Designing a minibinder against a Microbacteriaceae glutaminase

The target is a glutaminase from Microbacteriaceae.

Target sequence: MNDPVAGIREMLSRAVVVLDHAGARDEAIARFVSPRRRLGFTRPAVMLPLGRVWRLGVLLLERDATVYATGSITRVTEPVRPNYQSLSAEQRRGYRAAAFKGGFAQGETVNFDATVIELDATQLRSSRGPLFLRGDSALVRWSRSAPDDDATDLESYLSDRVSLLVNPPEGA

Starting binder sequence: QIKHPFLSYSELEEVELDAGDPDDDEELFKKIAAALLASSLGRYIIKKLGSREEARAYIREVFDEYRENQ

Computed backbone of the complex, before any changes:
């Protein structure tokens, strides 16, 4: 029987070996806990640490080869007084503050709102996420709205993204 | 025609974290595109698409979708 999920696991495991051997820089992954109102006050938002990942564009990869659809990122900085700005700018400052409150290192990148990709053939064949199956071929799309014709095979995608982390181009 | 998914929202977001919070989306795009095109990822995209102009157009397309989803 063809087992495209076994093939995906093998590709992810090979990527882990390369990244770990090279000492490639990883990043934090956390769960964002929204502010909660309680008894006349609001508990502030916080990023709760979950572990470390390599960020491979639209995929996050753990050392145990668990793979996520990449969510959002923030960076740990001291909160600053904002200029008057859009709602999205205020939201981003709130994420930075939540990461600061979560105790991550200054300047550290924190991934959040990522979702685990279950490696199941039926789910992958119907997926609108970054990793999907077309027949027995594993493919990557760069956004939720990208046409399937714009997808690339997972092996090529991983090779490129691992190379960008391990051997960033240039030189000179 | 763009055939390869080499730019994710997270890469735009990473550059945006350093761009400040301009009011104007066009100003934001210009800062993101300049920083991204100067990066290792941008050089890779330029090589794949053949020119800086094509890479910038691709970045614009991804940026516009990213903005719609915020």
């Amino acid at each position: 029987m063809n087992d495209p999920v076994a093939g995906i696991r093998e590709m992810l495991s090979r990527a882990v070996v390369v990244l770990d051997h090279a000492g490639a820089r990883d990043e934090a992954i956390a769960r964002f806990v929204s502010p909660r109102r309680r008894l006349g006050f609001t508990r502030p938002a916080v990023m709760l640490p979950l572990g470390r990942v390599w960020r491979l564009g639209v995929l996050l990869l753990e050392r145990d080869a668990t793979v996520y659809a990449t969510g959002s990122i923030t960076r740990v900085t001291e909160p600053v007084r904002p200029n008057y700005q859009s709602l999205s700018a205020e939201q981003r400052r709130g994420y930075r503050a939540a990461a600061f409150k979560g105790g991550f290192a200054q300047g550290e990148t924190v991934n959040f709102d990522a979702t685990v990709i279950e490696l199941d053939a039926t789910q992958l064949r119907s997926s609108r996420g970054p990793l999907f199956l077309r027949g027995d071929s594993a493919l990557v799309r760069w956004s939720r709205s990208a046409p399937d014709d714009d997808a690339t095979d997972l092996e090529s995608y991983l090779s490129d993204r691992v190379s960008l982390l391990v051997n960033p181009p240039e030189g000179a | 025609q763009i055939k390869h998914p080499f730019l994710s929202y997270s890469e735009l977001e990473e550059v945006e974290l350093d761009a400040g919070d301009p009011d104007d989306d066009e100003e934001l795009f210009k800062k993101i595109a300049a920083a991204l095109l100067a990066s290792s990822l941008g050089r890779y995209i330029i090589k794949k698409l053949g020119s800086r102009e094509e890479a910038r157009a691709y970045i614009r397309e991804v940026f516009d979708e990213y903005r719609e989803n915020q």

All structures here are computed models, so every effect on binding is a prediction and not a measurement.

The first step is Ser40Ile, in the binder's third helix, where the serine only grazes target Leu164, Pro168 and Pro169. Predicted binding is essentially unchanged. The isoleucine packs against target Pro168, Pro169 and Ala172, and binder Lys48 gains a salt bridge to target Asp160, but these contacts bring no evident benefit. The starting design stays.

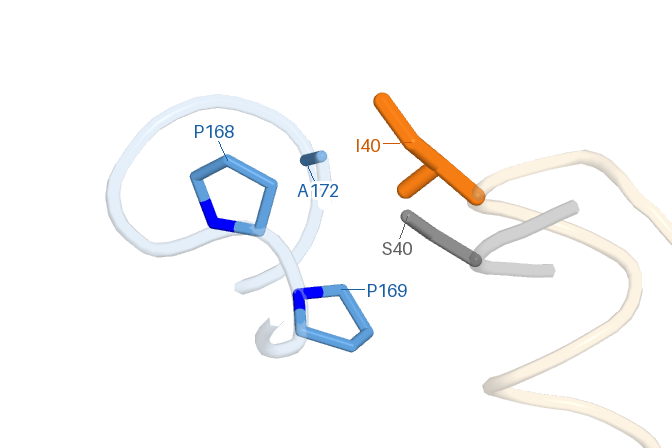
Ser40Ile beside target Pro168, Pro169 and Ala172, with the old side chain gray, the new one orange and target residues blue. Throughout, dashed lines are the polar contacts of just the one model drawn; the discussion ignores those that don't recur across predictions.

Asp18Tyr replaces a residue in the binder's first helix that forms a salt bridge with target Arg75. The mutation is predicted to diminish binding sharply and is dropped. No reliable bound arrangement emerges, but tyrosine is bulky and uncharged, so loss of the charge pair is a plausible cause.

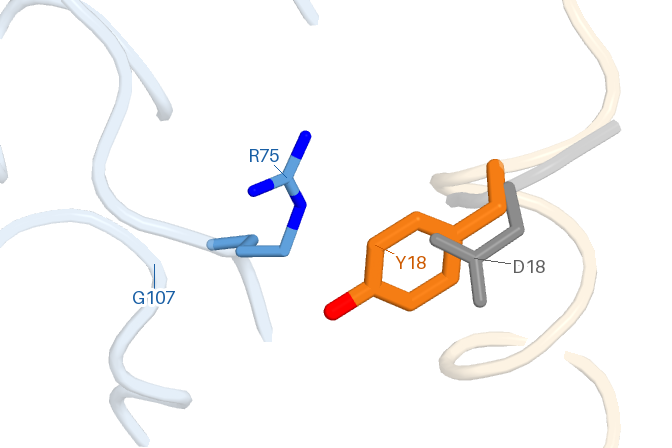
Asp18Tyr with target Arg75 and Gly107.

Phe6Leu alters a binder loop residue whose backbone hydrogen-bonds to target Arg161. The variant is predicted to bind about as well as before. Leucine keeps the bond, as suits a contact made by the main chain, and the starting design remains in place.

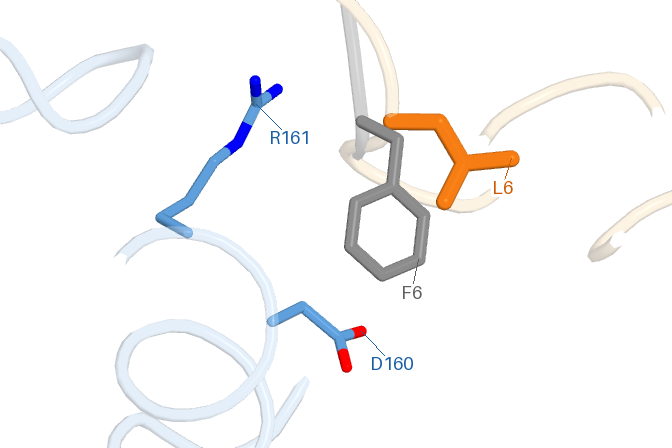
Phe6Leu near target Asp160 and Arg161.

Ser10Asp + Glu11Asp + Leu17Val changes the first helix in three places. Binder Ser10 hydrogen-bonds to target Arg55, Glu11 pairs with target Arg161, and Leu17 rests on the target strand at Ile73, Thr74 and Arg75. The variant is predicted to bind far worse and is discarded. Its placement is uncertain. Valine's shorter reach or the added charge at position 10 could be responsible, but the effects cannot be separated.

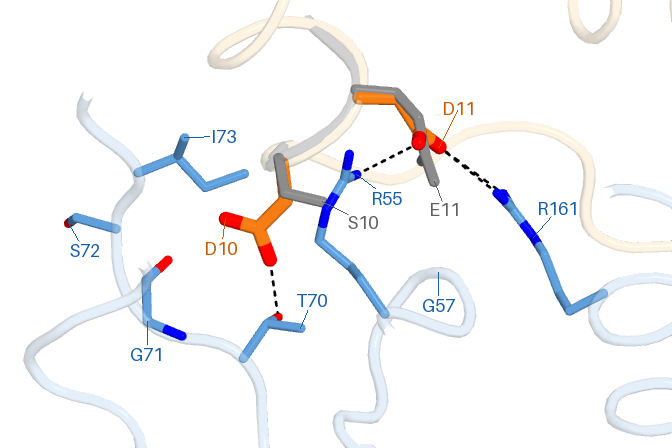
Ser10Asp and Glu11Asp near target Arg55, Ile73 and Arg161.

In Pro5Asp + Ser10His, the binder's loop proline starts out against target Trp142, Thr152 and Tyr157, and its serine bonded to target Arg55. Predicted binding falls steeply, and the pair is set aside. The model cannot settle on a complex. Aspartate may suit the largely aromatic patch poorly, or histidine may crowd the serine's site.

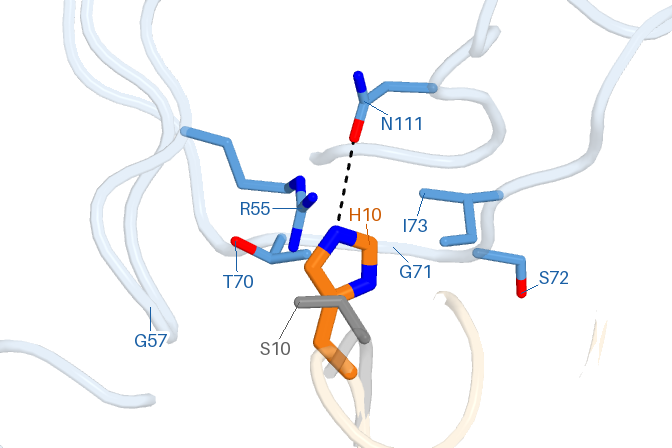
Ser10His among target Arg55, Thr70, Gly71 and Ile73.

Ser10Asp + Leu17Thr revisits the binder's hydrogen bond to target Arg55 and its packing on target Ile73 through Arg75. This pair is predicted to diminish binding greatly and is not kept. Again there is no dependable pose. Threonine, like valine, is shorter than leucine and less comfortable in a helix, but both arrive with Asp10, so either position could be at fault.

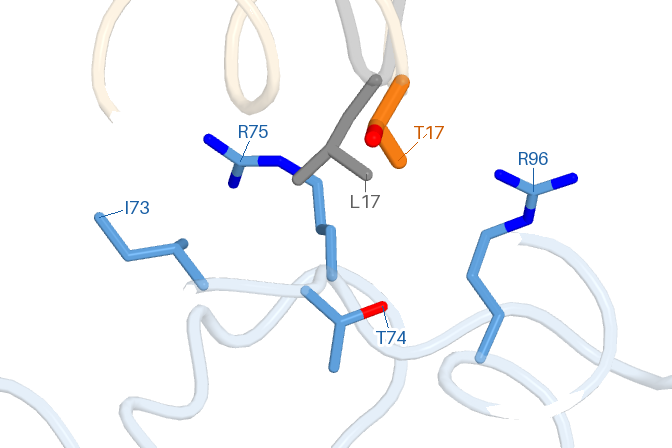
Leu17Thr with target Ile73, Thr74, Arg75 and Arg96.

The next step is Pro5Met + Ser40Ile + Tyr44Arg. Besides the proline's aromatic contacts and the serine's glancing ones, it affects binder Tyr44, which hydrogen-bonds to target Asp160 and packs against it and Leu164. The variant is predicted to bind worse, so the starting design stays. Arg44 forms a salt bridge with target Asp160, bonds to Ser163 and still touches Leu164, while Ile40 meets target Pro169. Met5, however, retains only target Thr152, and binder Arg67 approaches the like-charged target Arg92. Since Ser40Ile alone is neutral, the cost probably lies at position 5 or 44.

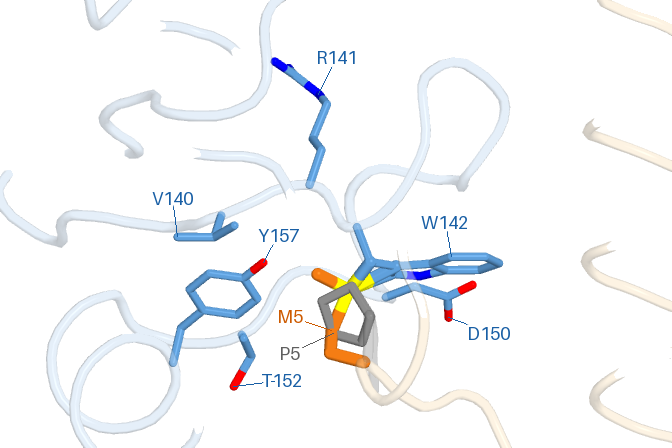
Pro5Met near target Trp142, Thr152 and Tyr157.

Ser10Ala + Arg43Lys replaces the binder serine bonded to target Arg55 and a third-helix arginine that just brushes target Glu170. The pair is predicted to boost binding and becomes the best design so far. Ala10 lightly touches target Arg55, Thr70, Gly71 and Ile73, so the serine's hydrogen bond is dispensable here. Lys43 packs on target Pro169, Gly171 and Ala172 and bonds to the Glu170 backbone. Elsewhere, binder Tyr9 leaves target Ser143, and binder Arg67 nears target Arg92. Alanine's preference for helices or lysine's new contacts could explain the gain.

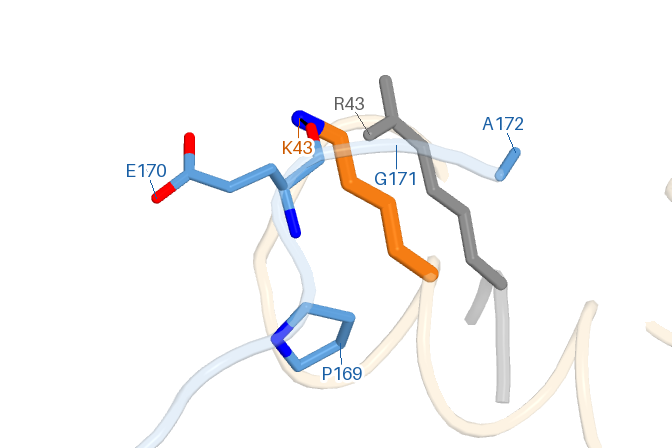
Arg43Lys beside target Pro169, Glu170, Gly171 and Ala172.

Glu11Gln + Glu16Arg + Tyr44Asn changes binder residues that engage target Arg161, Arg92 and the Asp160/Leu164 patch, respectively. The variant is predicted to bind much worse than the best design so far and is dropped. No trustworthy pose is found. Likely costs include neutralizing one salt bridge partner, reversing the charge of another and removing an aromatic ring.

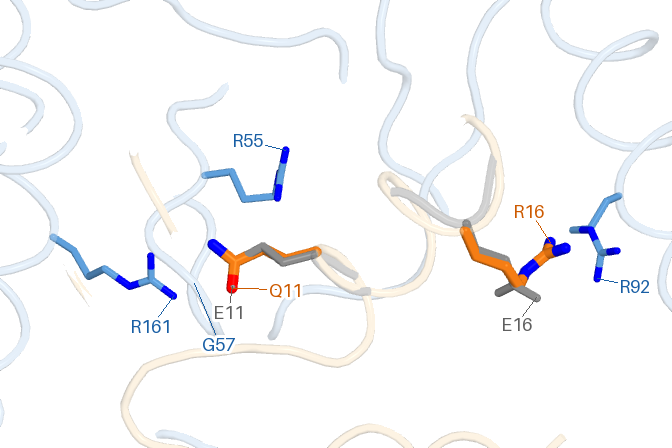
Glu11Gln and Glu16Arg, overlaid on the earlier design's pose, with target Arg55, Arg92 and Arg161.

Glu11Gln + Glu14Tyr + Asp18Asn replaces the binder's partners for target Arg161, Arg55 and Arg75. Glu14 also packs on target Ile73 and lies near the like-charged Glu27. A large loss of binding is predicted, and the mutations are left behind. The binder has no well-defined placement, plausibly because three negative charges vanish opposite an arginine-rich surface.

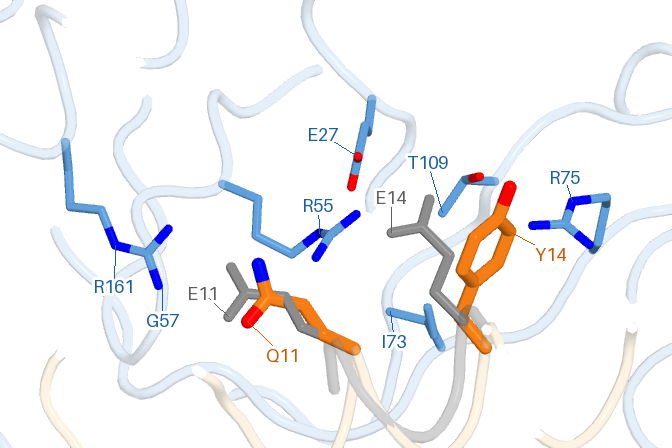
Glu14Tyr and Glu11Gln, overlaid on the earlier design's pose, near target Glu27, Arg55, Ile73 and Arg161.

Phe6Ile + Glu14Pro involves the binder's backbone bond to target Arg161 and the glutamate contacting target Arg55 and Ile73. The combination is predicted to diminish binding and is not retained. Ile6 preserves the bond. Pro14 still touches Ile73 but cannot form the salt bridge, while binder Ser8 loses target Gly57 and binder Leu17 loses target Arg75. Proline may distort the helix, although its effect is not isolated.

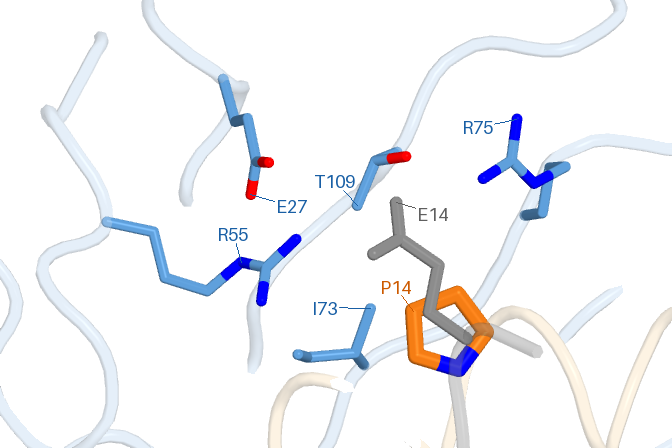
Glu14Pro with target Glu27, Arg55, Ile73 and Arg75.

In His4Asp + Ile46Asp, the binder's loop histidine skims target Asp150 and Thr152, while the third-helix isoleucine makes no lasting target contact. The variant is predicted to bind worse and is discarded. Asp4 grazes only Thr152, and Asp46 stays off the interface. The contacts explain little, though repulsion from target Asp150 or a less stable binder fold is possible.

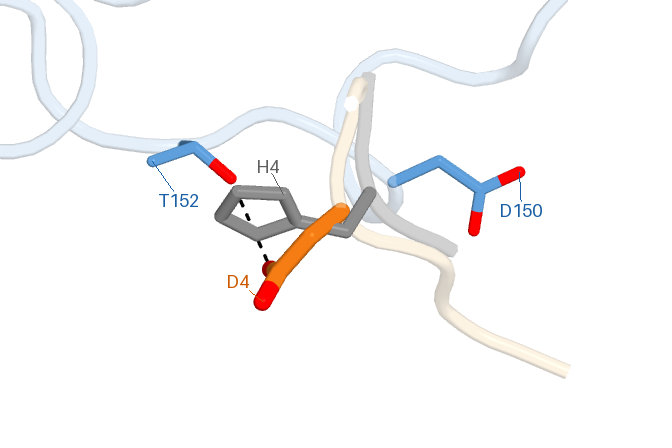
His4Asp near target Asp150 and Thr152.

Phe6Tyr adds a hydroxyl to the binder residue whose backbone bonds to target Arg161. It is predicted to boost binding and joins Ala10 and Lys43 in the best design so far. The bond persists, and binder Pro5 gains its own backbone bond to Arg161, while binder Ser8 loses target Val58. The hydroxyl has no evident target partner, so the benefit may come from a subtle shift of the loop.

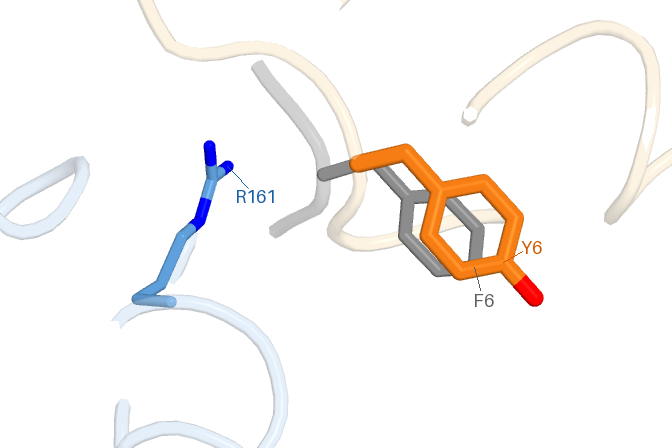
Phe6Tyr with target Arg161.

Next comes Glu11Asp + Glu13Gln + Arg67Lys. Binder Glu11 pairs with target Arg161, Glu13 packs on target Ser72 and Ile73 and bonds to the Ile73 backbone, and fourth-helix Arg67 has no persistent contact. The variant is predicted to bind better, and all three mutations are carried forward. Asp11 now bridges both target Arg55 and Arg161, and Gln13 keeps the glutamate's contacts. Lys67 sits near the like-charged target Arg92, and Pro5's new backbone bond disappears. The double salt bridge is a plausible, unproven source of the gain. Asp11 also appeared in the poorly performing variant with Asp10 and Val17, which suggests that those companions caused that loss.

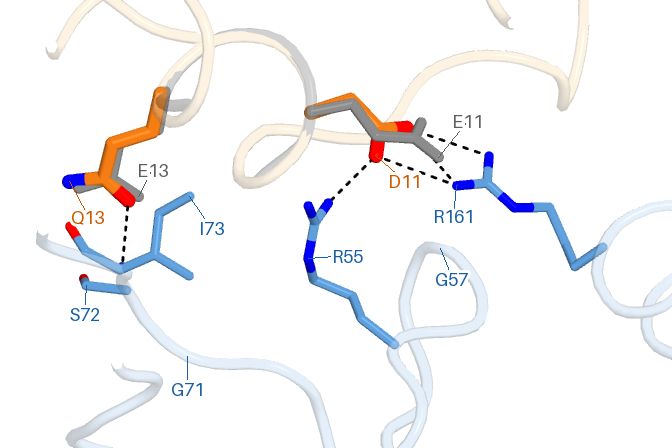
Glu13Gln and Glu11Asp with target Arg55, Ser72, Ile73 and Arg161.

Glu54Ser changes a residue in the binder's fourth helix with no stable target contact. The mutation is predicted to diminish binding and is dropped. Ser54 also stays clear of the target. Binder Glu65 loses its hydrogen bond to target Ser143, while binder Pro5 gains packing on target Val140 and Thr152, and Ser8 on target Val58. These mixed changes give no clear explanation, though serine may weaken the helix.

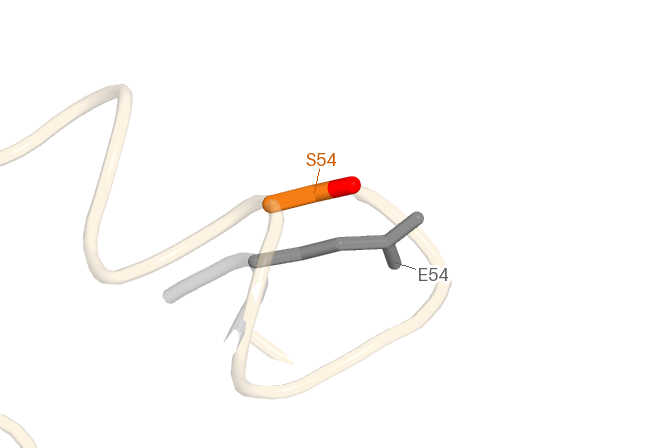
Glu54Ser, with no target residue close enough to be drawn.

The best design overall carries Phe6Tyr + Ser10Ala + Glu11Asp + Glu13Gln + Arg43Lys + Arg67Lys. It is predicted to bind far better than the starting design, with a confidently modeled interface.

Final binder sequence: QIKHPYLSYADLQEVELDAGDPDDDEELFKKIAAALLASSLGKYIIKKLGSREEARAYIREVFDEYKENQ

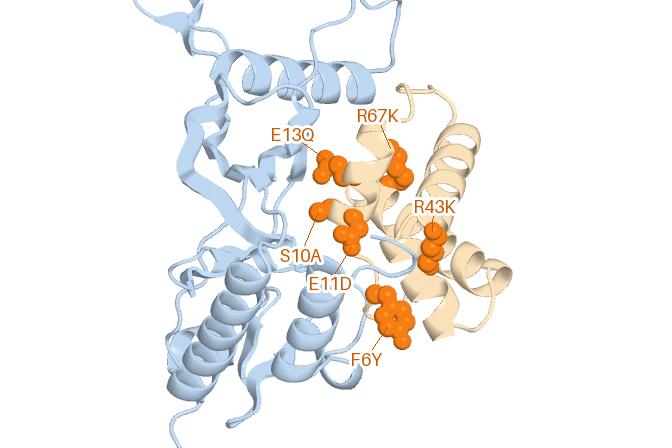
The whole final complex, with the target pale blue, the binder pale orange and side chains that differ from the start as orange spheres.

The predictions favor a binder that meets this target's arginines with acidic side chains. Binder Asp11 faces target Arg55 and Arg161, Glu14 faces Arg55, Asp18 faces Arg75, and Glu16 and Asp21 face Arg92. Position 13 can be neutral, with glutamine bonding to the target's Ile73 backbone, while a hydrophobic leucine at 17 covers the same strand. Binder Pro5 packs on target Trp142, tyrosine is preferred at 6, and a small alanine suits 10. Binder Tyr44 supplies a hydrogen bond to target Asp160 and packing on Leu164, and binder Glu65 bonds to target Ser143 and Ser145.

The models argue against removing or reversing the charges that pair with those arginines, placing aspartate or histidine at binder position 10, shortening Leu17, replacing Pro5 or putting proline at 14. Most of these warnings come from combined mutations, with Asp18Tyr the clearest single case. Extra hydrophobic contact at position 40 brings no predicted gain, and even a residue away from the interface, such as binder Glu54, is not necessarily free to change.